A tryptophan near the end of the chain lies at one edge of the binding site on this target, a cold shock domain-containing protein from Actinomycetes. Beside it are a charged loop and a largely nonpolar helical surface, against which a 63-residue minibinder lays two helices. Nothing here is measured in a laboratory: both the structures and the effects of each change are computed.

Target: MAVTGRVVRFDDTRGYGFVAPDSGGEDVFLHANDLAVDKHLIAPGVLVEFEIGRGDKGLKAMSVRLAEPAHAAKVKVEEKRPDLLTRDEFLRETTEALIAAAPSVTGEQIVAIRNRFAVVARSHGWIDN

Starting binder: MTEEERRRLYALRRLLRLAKLVQLVREEMERDPDVSPETKEILRATDRYMREKAERFRRELAA

Folding the sequences together gives this model.
Amino acid sequence: MAVTGRVVRFDDTRGYGFVAPDSGGEDVFLHANDLAVDKHLIAPGVLVEFEIGRGDKGLKAMSVRLAEPAHAAKVKVEEKRPDLLTRDEFLRETTEALIAAAPSVTGEQIVAIRNRFAVVARSHGWIDN
Amino acid sequence: MTEEERRRLYALRRLLRLAKLVQLVREEMERDPDVSPETKEILRATDRYMREKAERFRRELAA
Repeated sequence: MAVTGRVVRFDDTRGYGFVAPDSGGEDVFLHANDLAVDKHLIAPGVLVEFEIGRGDKGLKAMSVRLAEPAHAAKVKVEEKRPDLLTRDEFLRETTEALIAAAPSVTGEQIVAIRNRFAVVARSHGWIDN
Repeated sequence: MTEEERRRLYALRRLLRLAKLVQLVREEMERDPDVSPETKEILRATDRYMREKAERFRRELAA
């Protein structure tokens, strides 16, 4: 069940923070790995939508994403995201990163890894088709 | 904010998504026993590279 809340604090260097649920109650732990959006977009006061799950140290926020204002802007409409990469930009950027990070990488390895990158990126809506 | 600042923030958001993507695929392949140790090392190196690049970009944006 999704709930809404506001970010209380977020330390992007350490990768964690807290969210205050709109329903009230205790602040809920937020880890960067549970963000469904860029952590740069997370700051105190930002309205988020999340699910409450159970972590090792109690309740945590899961699947954290930006909540839209009441006038019905859609967070899931990727076609209005100028920050998306085109397919060509995505292929170029991922290839350059692999070569820069691991110069011994073969072309066969690049193709295989890029294919997996593409599958995961499409499942999140991060590539502009 | 200025048009230039907005453009740089969009570039940062794209870079952060790419860095997160690399992290997710590395974690997935790290758990897969059929993935070679060599491929896992390539992904570990790429994951670190992308995080360092994103951190550098964020620092430059703040300056």

Each step alters the template, the best binder so far, beginning with the starting sequence.

## Step 1: Y49F

Binder Tyr49, in helix 2, rests on the target's Ala97, Ala100 and Ala101. Y49F is predicted to leave binding as it is. Phenylalanine still covers the latter two alanines, suggesting that the hydroxyl adds little. The template keeps tyrosine.

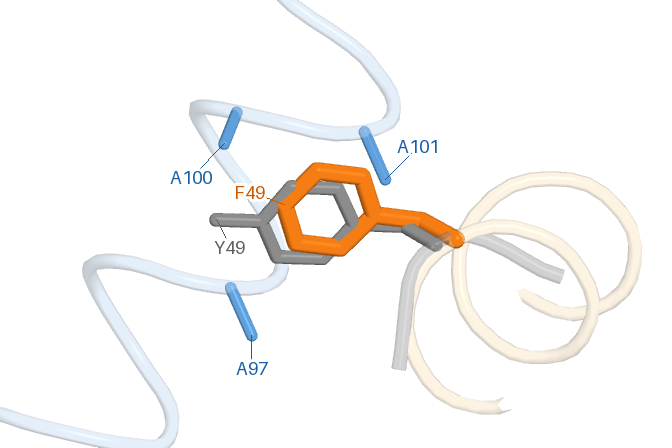
Y49F beside target Ala97, Ala100 and Ala101, with the old side chain gray, the new one orange and target residues blue. In every panel, a dashed line is a polar contact in that particular model; some don't hold up in repeat predictions, and the text doesn't count them.

## Step 2: L43F

Binder Leu43, in helix 2, meets target Phe117. After L43F, the binder is expected to lose affinity. The ring adds target Ile113, but binder Val25, Thr39 and Thr46 each give up packing. The extra bulk probably disturbs its neighbors, and leucine stays.

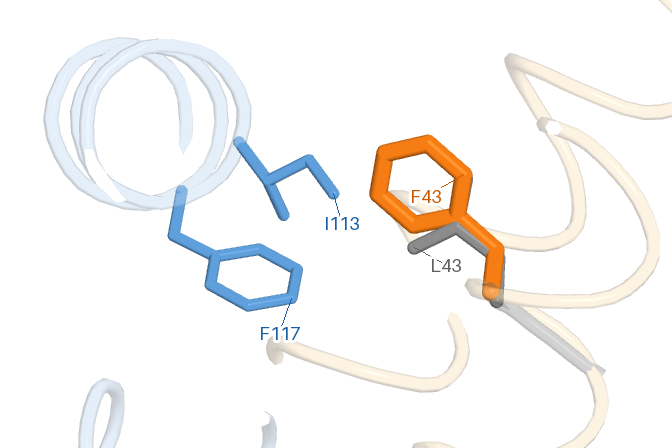
L43F with target Ile113 and Phe117.

## Step 3: K20R

Binder Lys20, in helix 1, lies against target Trp126. With K20R, the modelled hold on the target is essentially unchanged. Arginine lies on the same ring, so either long, positive side chain seems to serve. Lysine remains.

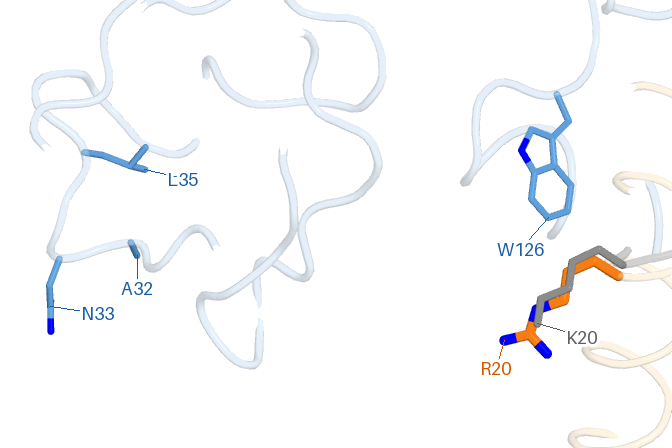
K20R with target Ala32, Asn33, Leu35 and Trp126.

## Step 4: R13S+R17E+T39M

In binder helix 1, Arg13 grazes target Asp83, while Arg17 forms a salt bridge with it and leans on Trp126. Binder Thr39 meets target Ile113. The R13S+R17E+T39M variant reduces predicted affinity and is dropped. Met39 adds target Gln109, but the binder shifts and Glu17 only skims the loop. Placing an acid near Asp83 may be costly, though that change is not tested alone.

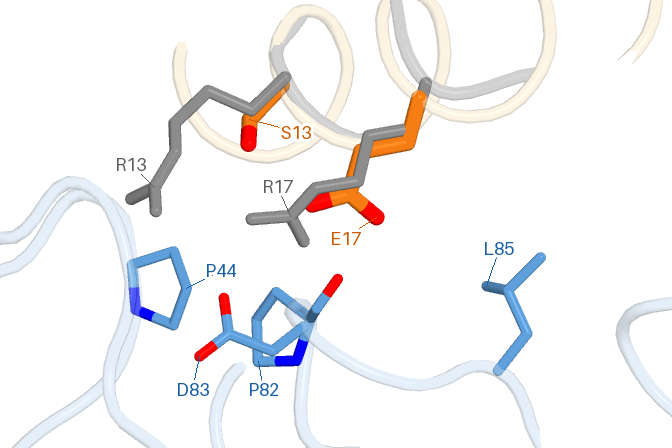
R17E and R13S with target Pro44, Pro82, Asp83 and Leu85.

## Step 5: M50A

Binder Met50, in helix 2, touches target Ala97. M50A leaves computed binding about where it was. Alanine makes no lasting contact, implying that the methionine contributes little. The template stands.

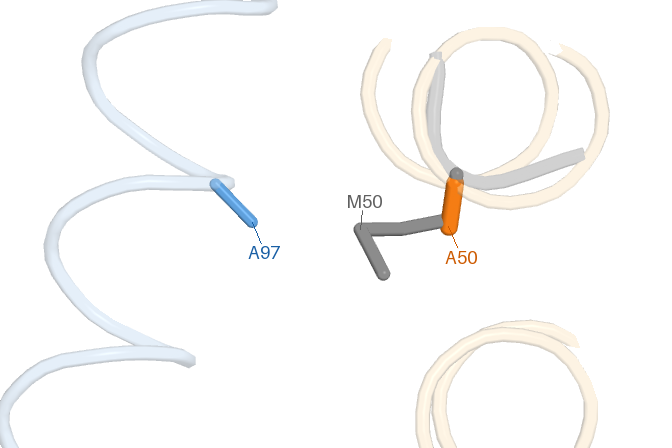
M50A with target Ala97.

## Step 6: L24Y+Y49S+K53E

Binder Leu24 sits on target Trp126, Tyr49 covers the alanine patch, and Lys53 brushes target Glu93. After L24Y+Y49S+K53E, predicted affinity falls below the template's. Tyr24 additionally reaches target Val120 and His124, but Ser49 scarcely meets Ala101 and Glu53 has no steady partner. Uncovering the alanines is one plausible cause. The set is discarded.

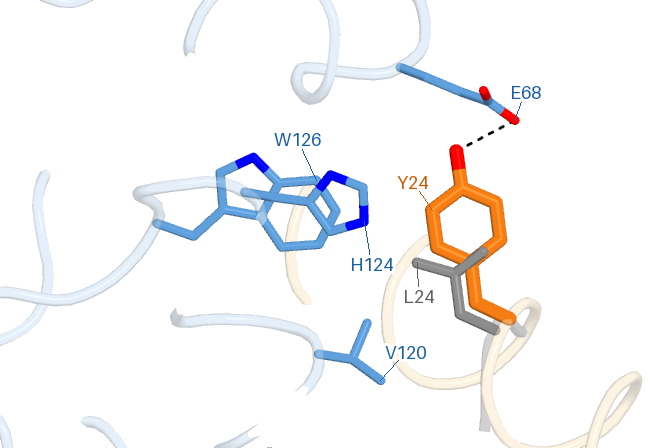
L24Y with target Glu68, Val120, His124 and Trp126.

## Step 7: E38D

Binder Glu38, in helix 2, only grazes target Gln109. With E38D, the predicted grip hardly changes. The shorter acid is just as peripheral, which probably explains the tie. Glutamate stays.

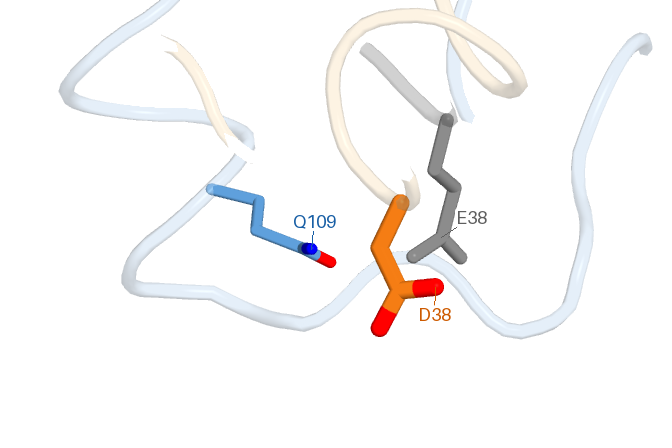
E38D with target Gln109.

## Step 8: R14H+V22Y+E38R

Binder Arg14 rests on target Asp83 and Leu85, Val22 meets Phe117, and Glu38 lies near Gln109. R14H+V22Y+E38R is an affinity-reducing combination in the model and is set aside. The new residues hydrogen-bond to target Glu93, Thr94 and Ser104, respectively, yet the binder moves and its Leu21 leaves Phe117. Added hydrogen bonds apparently do not repay disturbed central packing.

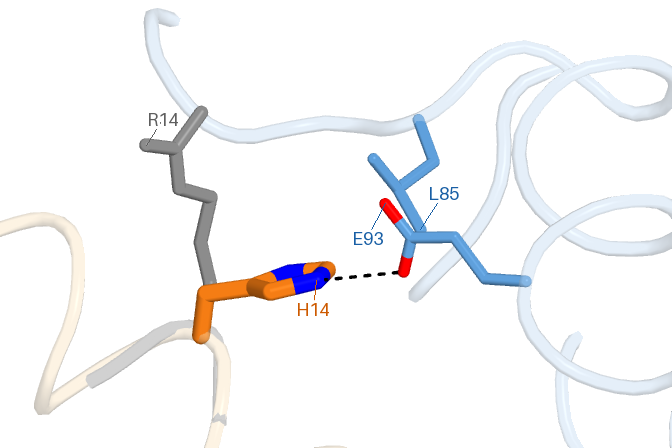
R14H with target Leu85 and Glu93.

## Step 9: R17Y+Q23Y+E28W

In binder helix 1, Arg17 and Glu28 form salt bridges with target Asp83 and Arg116, respectively, while Gln23 has no steady partner. R17Y+Q23Y+E28W is predicted to weaken binding. The binder shifts, neither tyrosine settles on the target, and Trp28 meets Arg116 without a complementary charge. Losing the salt bridges is a likely cause, and the template is retained.

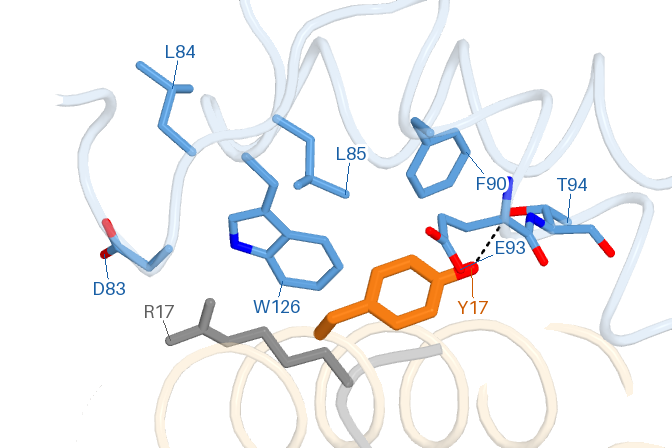
R17Y with target Asp83, Leu84, Leu85, Phe90, Glu93, Thr94 and Trp126.

## Step 10: L12Y

Binder Leu12, in helix 1, makes no lasting target contact. After L12Y, expected affinity is on a par with the template's. Tyrosine finds no partner either, and is not adopted.

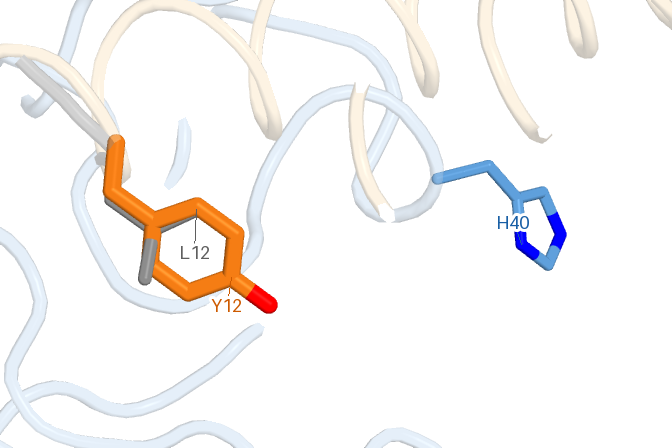
L12Y with target His40.

## Step 11: Q23L

Binder Gln23 likewise stands clear of the target. With Q23L, the computed hold is much the same. Leucine also stays clear, so its nonpolar surface presumably has nothing to cover. Glutamine remains.

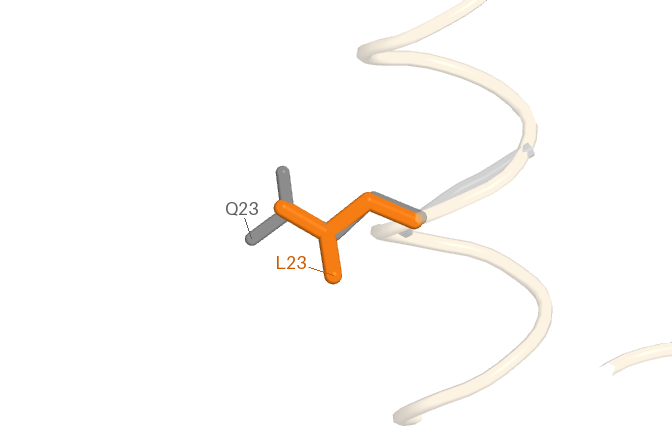
Q23L, with no target residue close enough to draw.

## Step 12: A45F

Binder Ala45, in helix 2, faces target Ala101. The A45F variant lowers predicted affinity. The ring gains no further partner, and binder Met29 loses contact with target Arg116. The spot may suit a small residue, though the contacts do not clearly explain the loss. Alanine stays.

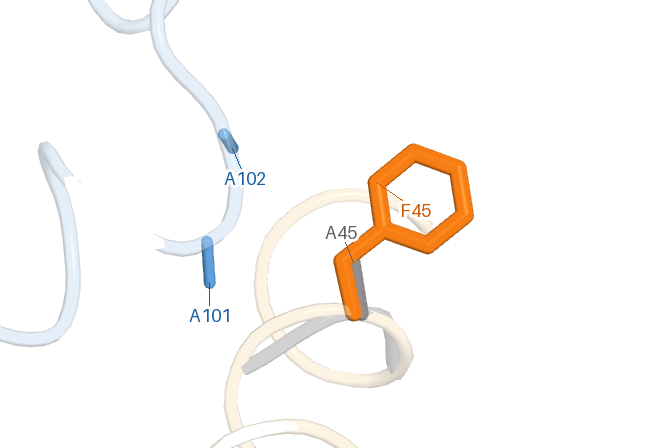
A45F with target Ala101 and Ala102.

## Step 13: R17N+L18W+L21I

Binder Arg17 pairs with target Asp83, Leu18 touches Glu93, and Leu21 nestles among Phe90, Phe117, Val120, Ala121 and Trp126. R17N+L18W+L21I weakens modelled binding and is not kept. Trp18 spreads across target Phe90, Glu93, Thr94 and Phe117, but Asn17 lacks the salt bridge and Ile21 loses Phe90 and Val120. Either loss could matter, as could the tryptophan's bulk.

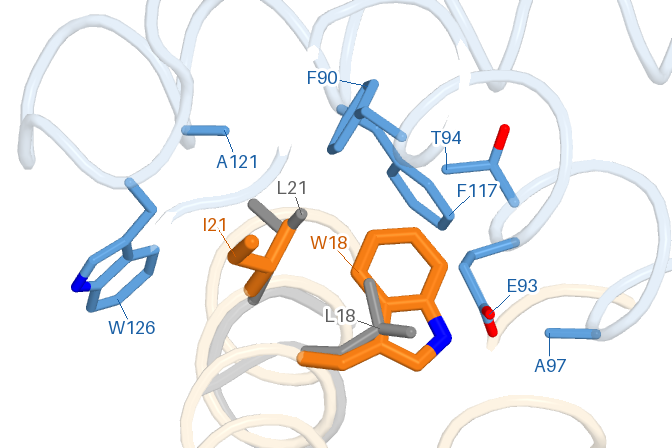
L21I and L18W with target Phe90, Glu93, Thr94, Ala97, Phe117, Ala121 and Trp126.

## Step 14: A11R+R13A+R14Q

Early in binder helix 1, Ala11 has no steady partner, Arg13 grazes target Asp83, and Arg14 rests on Asp83 and Leu85. After A11R+R13A+R14Q, the binder shows a large predicted gain in affinity and becomes the template.

Arg11 forms a salt bridge with target Glu93. Gln14 keeps the old packing and hydrogen-bonds to the backbone of target Pro82, while Ala13 remains marginal. Binder Arg17 now also meets target Leu84. Better placement of charge and hydrogen bonding probably helps, but no single change can take the credit.

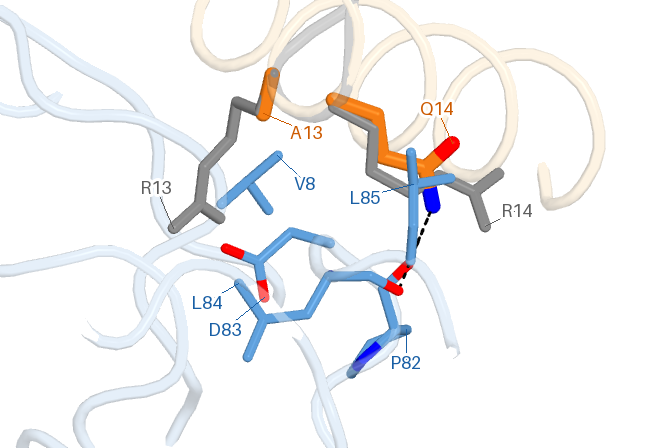
R14Q and R13A with target Val8, Pro82, Asp83, Leu84 and Leu85.

## Step 15: Y10I+T39L+L43W

Binder Tyr10 lies on target Pro82 and Asp83, Thr39 on Ile113, and Leu43 on Phe117. With Y10I+T39L+L43W, the predicted hold loosens sharply. Ile10 leaves the loop, the binder shifts, and its Gln14 and Arg17 lose their hydrogen bonds to the target backbone. Leu39 keeps Ile113 and Trp43 adds it, as Phe43 did in step 2. Both loop detachment and crowding may contribute. The template stands.

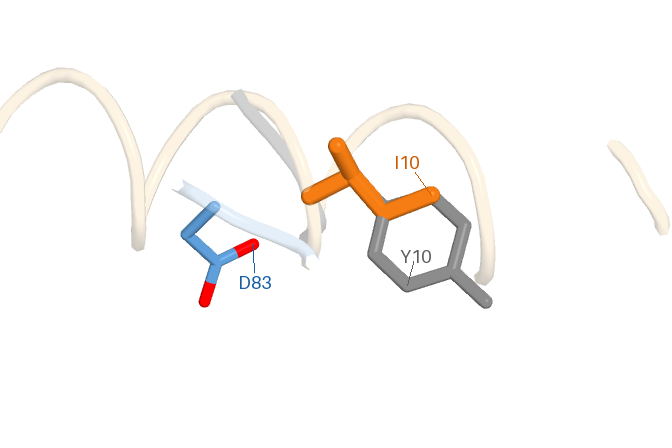
Y10I with target Asp83.

## Step 16: M29Y

Binder Met29, late in helix 1, leans on target Arg116. M29Y enhances predicted affinity and joins the template. Tyrosine meets the same arginine, while binder Gln14 gains target Leu84 and binder Leu43 gains Ile113. An aromatic face may suit the arginine's flat, charged group better than methionine does.

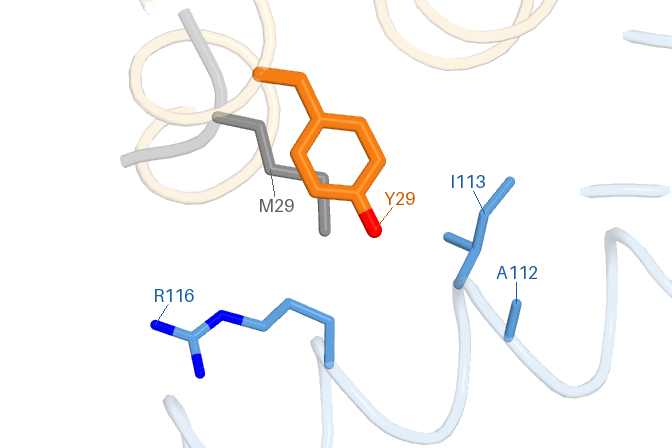
M29Y with target Ala112, Ile113 and Arg116.

## Step 17: L9T+R17F+Y29S

Binder Leu9 has no steady target contact, Arg17 grips the loop at target Asp83, and Tyr29 covers Arg116. L9T+R17F+Y29S is predicted to weaken binding greatly and is rejected. Phe17 lies against target Leu84, Leu85, Phe90 and Trp126 but cannot form the salt bridge. Neither Thr9 nor Ser29 engages the target, and binder Gln14 loses its bond to Pro82. Giving up both the charge pair and the tyrosine probably outweighs the new packing.

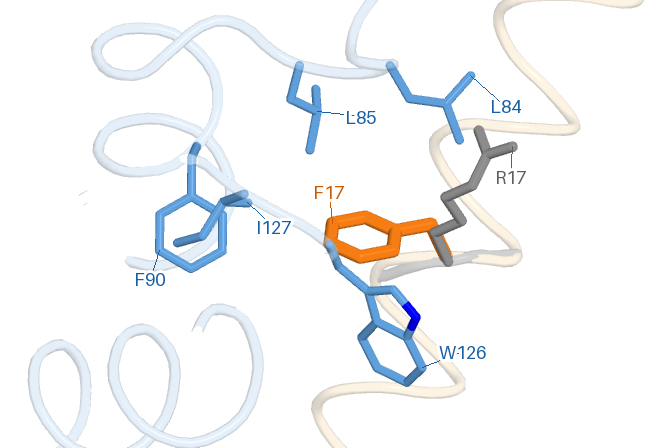
R17F with target Leu84, Leu85, Phe90, Trp126 and Ile127.

## What the target wants

The best design carries A11R+R13A+R14Q+M29Y. It is predicted to bind far better than the starting binder, with a confidently modelled interface.

Final binder: MTEEERRRLYRLAQLLRLAKLVQLVREEYERDPDVSPETKEILRATDRYMREKAERFRRELAA

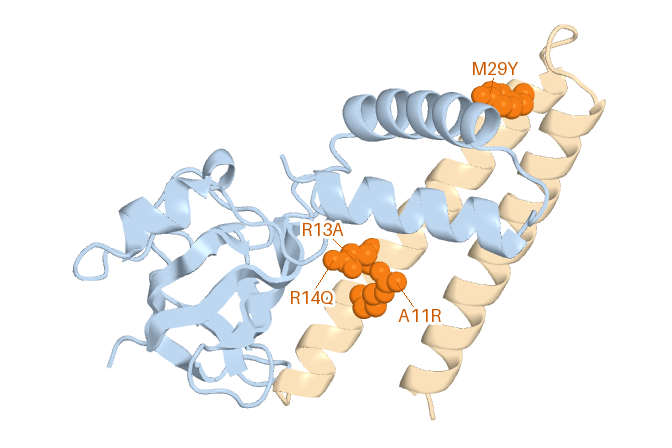
The final complex, with the target pale blue, the binder pale orange and side chains that differ from the start as orange spheres.

The predictions favor an aliphatic center, with binder Leu21, Val22, Val25 and Leu43 around target Phe117, and Lys20 and Leu24 against Trp126. Over the target's alanine patch, they favor a small residue at binder position 45 and accept either tyrosine or phenylalanine at 49.

Around that center, the favored design matches charges: binder Arg11 with target Glu93, Arg17 with Asp83, and Glu28 with Arg116, which also meets the aromatic ring of binder Tyr29. Binder Tyr10 and Gln14 hold the target loop through packing and hydrogen bonds to its backbone. Of these preferences at the rim, only Tyr29 is supported by a single change.

The predictions discourage large rings at binder positions 43 and 45. Every variant replacing binder Arg17 also fares worse, although always alongside other changes. Binder positions 12, 23, 38 and 50 tolerate the single changes tried, without benefit. Extra contacts are a poor guide when they displace the packing and charge pairs already in place.